# Mutants of an 85-residue minibinder against a LAGLIDADG homing endonuclease domain

The target is a LAGLIDADG homing endonuclease domain-containing protein from Bacillales; the sequence shown may be one domain of it. Enzymes of this family cut DNA at long recognition sites.

Target sequence: MPRNPGVTDEMIIEMYKAGMPYKEMEPIVGLSNRAIRDVMYKHGVDIRKPPRKHKVNEDFFKIWTHEMAWVLGLFVTDGHVNKKLQNISFAQKDERILRLIAKYMEADYVLASTGPTRSTPILLINSKEIKKDLEKLGIFPNKSLTVPFPDVPEEFLPSFVRGGN

Starting binder sequence: SALELFGEAVGRQFAAMKEPLDERMRLLERIHREQMEEGEEMKAGAESPEEREELEILMRANEVIAKGLERKHREAVEAARRASQ

No protein described here has been made or tested: the structures and the effects on binding are all computed.

## The site on the target

The site is built mainly from two target helices and the loops beside them. One helix presents His66, Ala69, Trp70, Gly73, Leu74, Thr77 and Asp78; the other presents Arg96, Ile97, Leu100 and Tyr104. Loop residues, among them Trp64, Phe149, Pro150, Asp151 and Pro158, line the edges. The surface is largely nonpolar, with a few charged residues around it. The binder is a bundle of three helices. The starting design, which is the first template, has no predicted pose reliable enough to read contacts from.

## The third helix of the binder

The first mutant is E75D, a single mutation on binder helix 3. It is an even match for the template by the score, and the template stays. Neither version has a trustworthy pose, so contacts cannot explain the result. The mutation keeps the negative charge and shortens the side chain slightly, which probably accounts for the small effect.

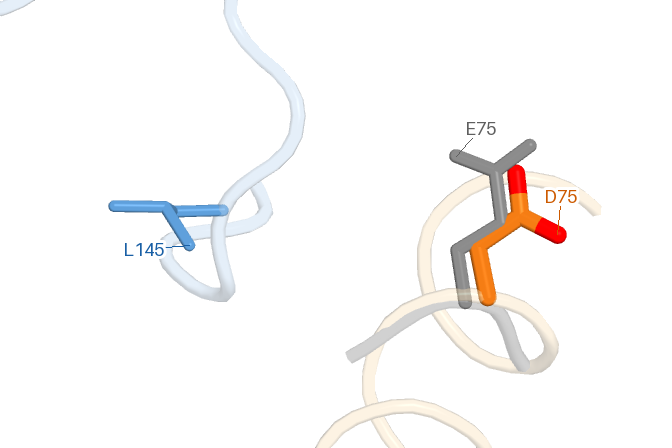
Close-up of E75D, with the old side chain in gray, the new one in orange and target residue Leu145 in blue. These views use one predicted model apiece and draw its polar contacts as dashes; a bond that most other predictions lack is treated as absent in the text.

V64Q+I65V changes two adjacent binder residues on helix 3. The pair is expected to make no real difference, and the template is kept. V64Q replaces a nonpolar side chain with a polar one, while I65V only trims a nonpolar one. With no dependable pose before or after, the contacts do not show whether either residue matters here, or whether two effects cancel.

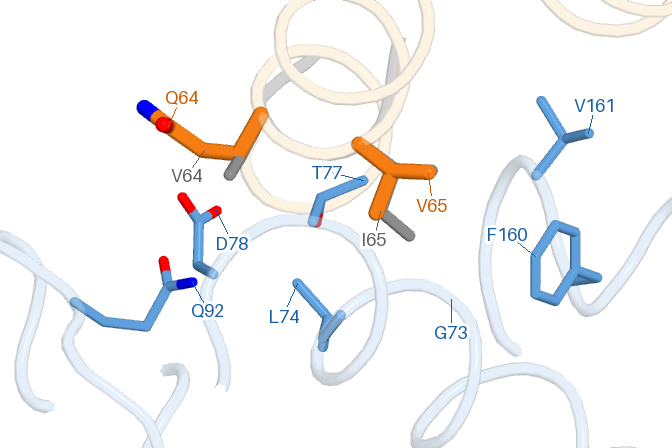
Close-up of V64Q and I65V with target residues Gly73, Leu74, Thr77, Asp78, Gln92, Phe160 and Val161.

A61L+I65L places leucine at two binder positions one helical turn apart on helix 3. This mutant is inferior by the score and is not carried forward. A61L adds bulk, whereas I65L keeps the size and changes only the branching. The poses are again too uncertain to read, and the pair alone does not say which mutation is at fault.

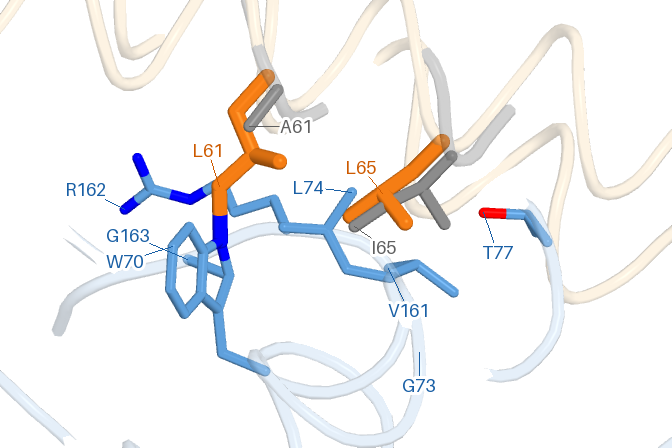
Close-up of A61L and I65L with target residues Trp70, Gly73, Leu74, Thr77, Val161, Arg162 and Gly163.

A61L is now made alone, on the same template. It is a better predicted binder and becomes the new template. Its pose can be read: binder Leu61 packs against target Leu74 and Ile97. The larger nonpolar side chain probably suits these nonpolar neighbors in this background. Comparison with the previous mutant also isolates I65L, which is expected to hurt when Leu61 is present.

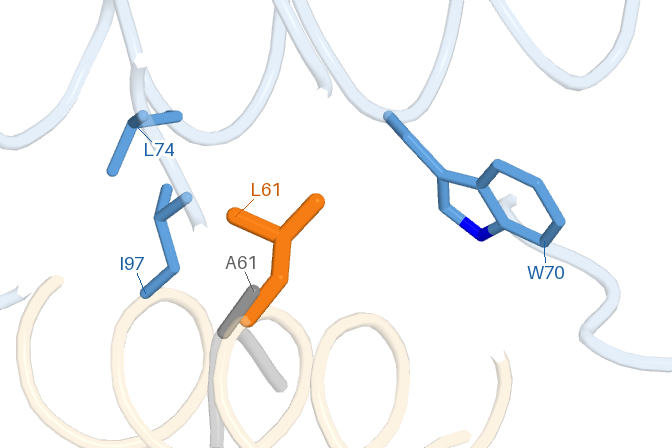
Close-up of A61L with target residues Trp70, Leu74 and Ile97.

R60N+I65L changes two helix 3 residues of the new template. The mutant is far inferior by the score, so the template stands. Before the change, binder Arg60 packs against target Ile97, and binder Ile65 against target Trp70, Gly73 and Leu74; afterwards no pose is reliable. I65L already counts against a binder carrying Leu61. Asparagine is also much shorter than arginine, so lost reach may add to the damage, but R60N is never tested alone.

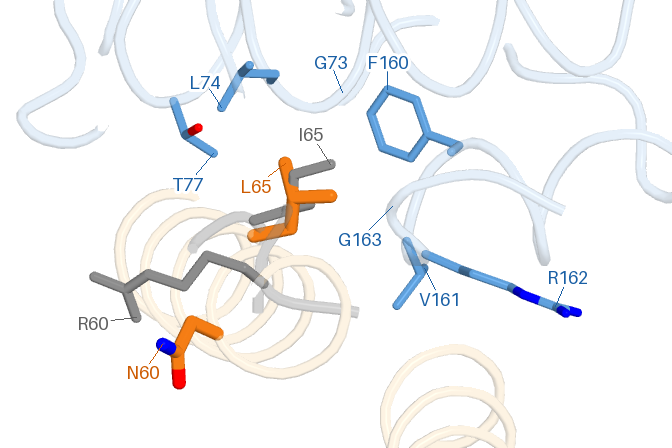
Close-up of R60N and I65L with target residues Gly73, Leu74, Thr77, Phe160, Val161, Arg162 and Gly163.

## Around the third helix, with the loop and helix 2

A46S+L58A joins a loop mutation to one on helix 3. It is a poorer predicted binder, and the template is retained. Binder Ala46 has no lasting contact with the target. Binder Leu58, by contrast, packs against target Trp70, Leu100, Tyr104 and Phe160. Cutting it back to alanine removes most of a nonpolar side chain from a nonpolar patch, a likely reason for the loss, although the two mutations are not separated.

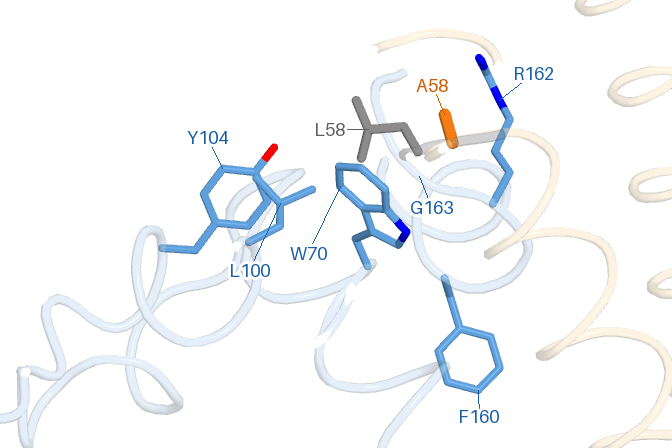
Close-up of L58A with target residues Trp70, Leu100, Tyr104 and Phe160, plus Arg162 and Gly163.

R24V+L61M changes one binder residue on helix 2 and one on helix 3. The mutant is expected to hurt binding and is set aside. In the template, Arg24 makes only slight contact with target Val147, Pro148 and Phe149, while Leu61 packs against target Leu74 and Ile97. R24V removes a long charged side chain; L61M keeps a nonpolar one. The mutant's pose is unreliable, so the blame cannot be divided.

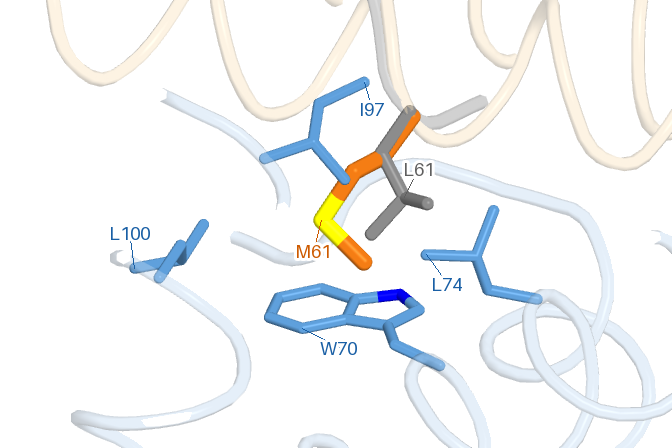
Close-up of L61M with target residues Trp70, Leu74, Ile97 and Leu100.

I57T+A79F alters both ends of the contacting stretch of helix 3. By the score it is far inferior, and the template does not change. Binder Ile57 packs against target Arg96, Ile97 and Leu100, whereas Ala79 only grazes target Thr146. Threonine is smaller and more polar than isoleucine, so it probably suits the nonpolar neighbors less well. The bulky phenylalanine at 79 may also contribute.

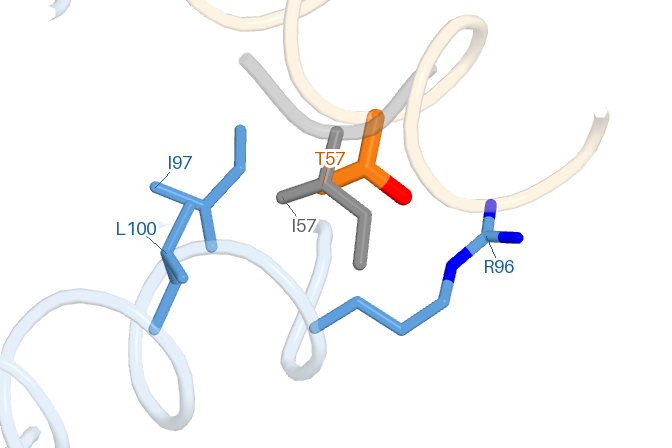
Close-up of I57T with target residues Arg96, Ile97 and Leu100.

R24M+A76K returns to binder position 24 and adds a lysine on helix 3. This is a poorer predicted binder, and the template remains. Arg24 and Ala76 both have only marginal contacts in the template, Ala76 with target Thr146. Valine and methionine at position 24 have now each appeared in an inferior mutant, which hints that the arginine is worth keeping. Each had a partner mutation, however, so the case is not settled.

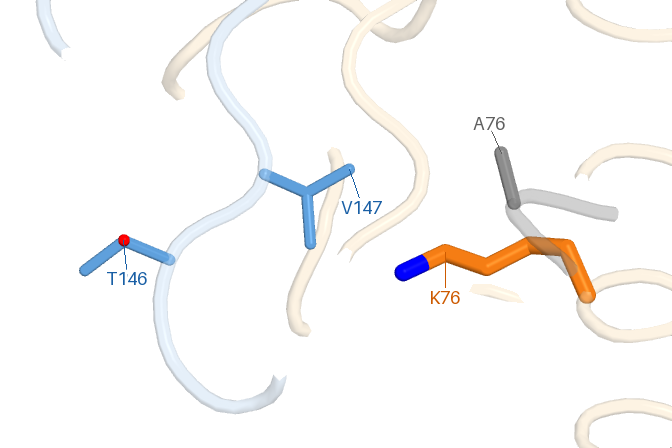
Close-up of A76K with target residues Thr146 and Val147.

E38R+N62A reverses a charge on helix 2 and removes a polar group on helix 3. The mutant is far superior by the score and becomes the template. The mutated residues do not explain this: binder Glu38 brushes target Phe160 and Val161, Arg38 has no lasting contact, and position 62 has none before or after. Instead the pose shifts. Binder Leu3 gains packing on target Glu67 and Tyr104, and binder Glu4 on target His66, while Leu58 loses Phe160 and Val64 loses Gln92. Which mutation drives the shift is unknown.

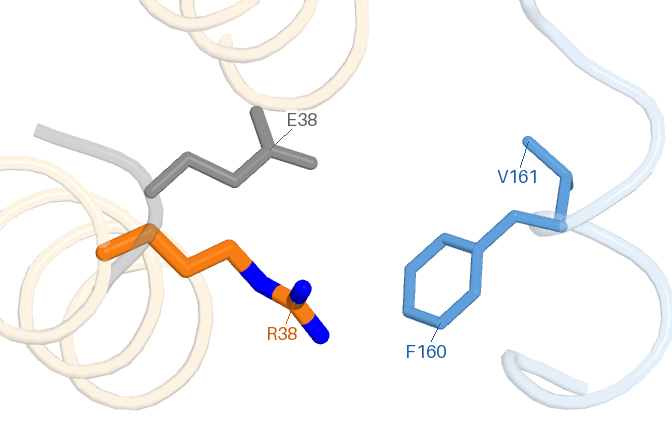
Close-up of E38R with target residues Phe160 and Val161.

E34Y+L61A puts an aromatic residue on helix 2 and takes position 61 back to alanine. It is expected to hurt binding badly and is dropped. In the template, binder Glu34 scarcely meets target Phe160, while Leu61 packs against target Trp70, Leu74 and Ile97. No reliable pose is left to show what replaces these contacts. The smaller alanine or the bulky tyrosine could be responsible.

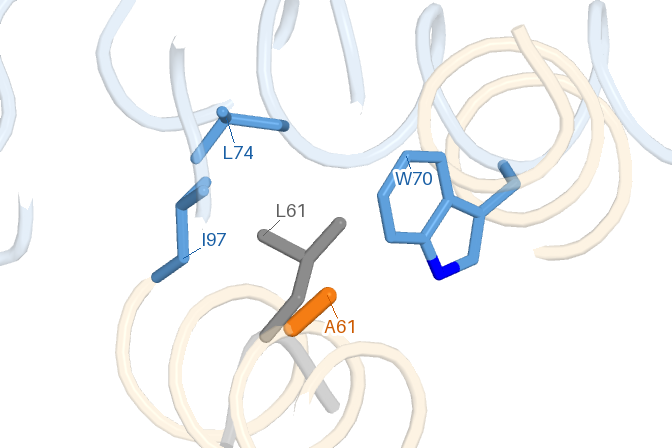
Close-up of L61A, laid onto the earlier design's pose, with target residues Trp70, Leu74 and Ile97.

## The first helix and position 61

V10F is a single mutation on binder helix 1. The mutant is inferior by the score, and the template stays. Val10 packs against target Ala69; Phe10 keeps that contact and adds Trp70 and Gly73. Elsewhere, binder Phe14 loses its packing on target Trp64 and Leu72, and the side chain of binder Lys18 loses its hydrogen bond to the backbone of target Phe149. The larger ring probably gains less locally than it costs its neighbors.

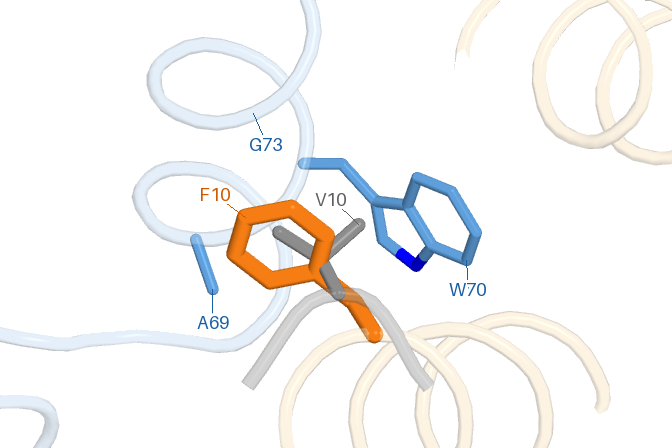
Close-up of V10F with target residues Ala69, Trp70 and Gly73.

L61K is also a single mutation, on helix 3. It is a far poorer predicted binder and is not kept. Leu61 packs against target Trp70, Leu74 and Ile97, and the mutant has no dependable pose. A positively charged lysine is probably a poor match for these three nonpolar side chains. Because nothing else changes, the predicted loss belongs to this mutation.

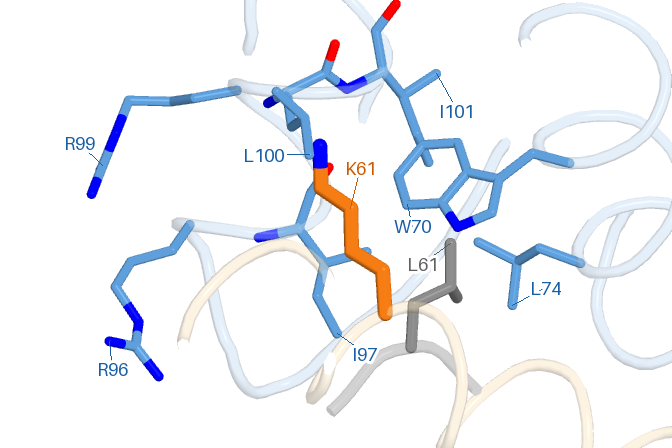
Close-up of L61K, laid onto the earlier design's pose, with target residues Trp70, Leu74, Arg96, Ile97, Arg99, Leu100 and Ile101.

E19Q+L61A pairs a loop mutation that removes a negative charge with alanine at position 61. By the score this mutant is far superior, and it is the new template. Binder position 19 has no lasting contact in either version, and Ala61 still packs against target Trp70, Leu74 and Ile97. The contacts therefore show that alanine is accommodated, but not why the score improves. L61A does badly beside E34Y on the same template, so the partner mutation matters.

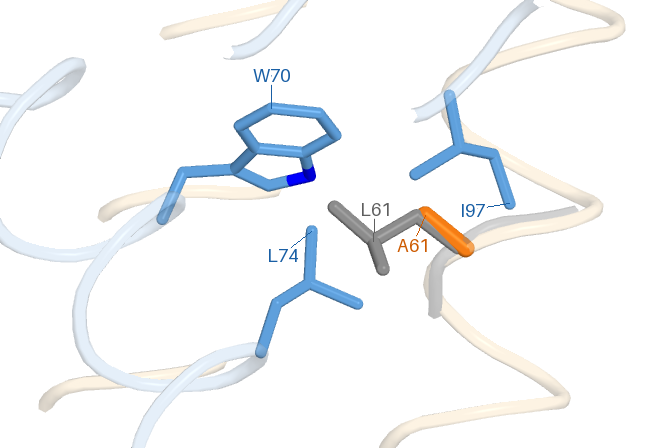
Close-up of L61A with target residues Trp70, Leu74 and Ile97.

G7A+V64I adds a little bulk on binder helices 1 and 3. The mutant is far inferior by the score, and the template is retained. Gly7 lightly touches target His66, Ala69, Trp70 and Phe156; Ala7 has no lasting contact. Ile64 keeps the light contacts of Val64 and adds Thr77. The pose shifts: binder Arg24, Leu28 and Ile31 gain packing on target Phe149, Val161 and Pro158, but Leu3 loses His66, Glu67 and Trp70. The added bulk may disturb the helix 1 contacts, though neither mutation is isolated.

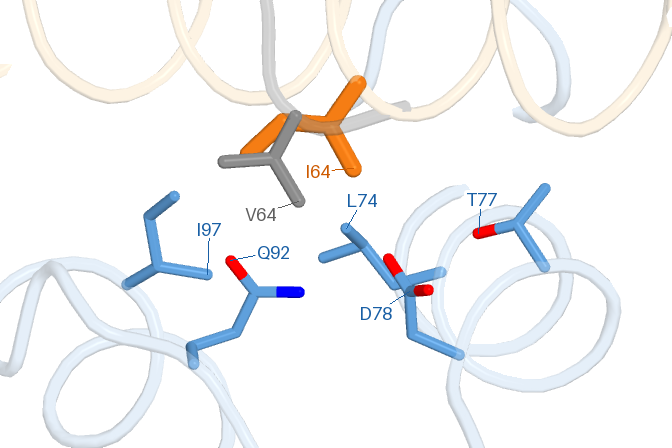
Close-up of V64I with target residues Leu74, Thr77, Asp78, Gln92 and Ile97.

## The complete interface

The best design overall is the E19Q+L61A mutant. It differs from the starting design by E19Q, E38R and N62A, since position 61 is alanine again, and it is far superior to the start by the score.

Final binder sequence: SALELFGEAVGRQFAAMKQPLDERMRLLERIHREQMERGEEMKAGAESPEEREELEILMRAAEVIAKGLERKHREAVEAARRASQ

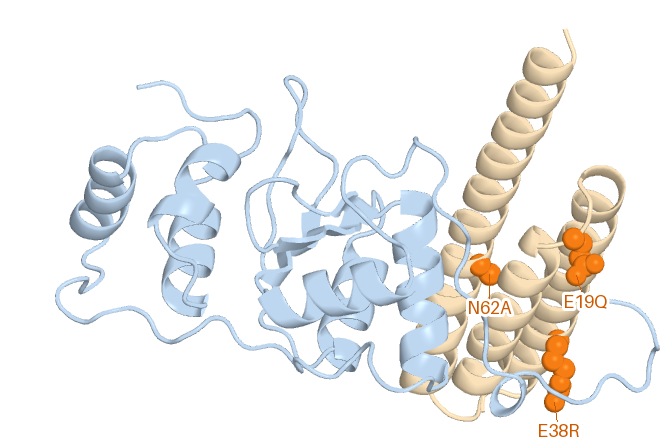
The whole final complex, with the target in pale blue, the binder in pale orange and the side chains that differ from the start as orange spheres.

## What this target wants from a binder

The predictions favor a mostly nonpolar interface carried by binder helices 1 and 3. On helix 1, Leu3 covers target His66, Glu67, Trp70 and Tyr104, Val10 sits on Ala69 and Gly73, and Phe14 fills a patch that includes Trp64, Leu72 and Phe149. On helix 3, Ile57, Leu58, Ala61 and Ile65 cover Trp70, Leu74, Ile97 and Leu100, and Leu69 reaches Thr77 and Phe149.

Charged residues serve best at the rim, where the target offers partners. Binder Lys18 forms a salt bridge with target Asp151 and its side chain hydrogen-bonds to the backbone of Phe149; Arg71 pairs with Asp78. These residues and Phe14 are never mutated, so their value is inferred from contacts alone.

Position 61 needs a nonpolar side chain, but its best size depends on the background: leucine helps the starting design, alanine belongs to the best one, and lysine is strongly disfavored. Isoleucine is preferred to leucine at 65 when Leu61 is present. At position 10, valine is favored over phenylalanine. Keeping Ile57, Leu58, Arg60, Gly7 and Arg24 is sensible but less certain, because their replacements were tested only in pairs. The gains that accompany E38R+N62A and E19Q+L61A also remain shared, and direct contacts do not explain them.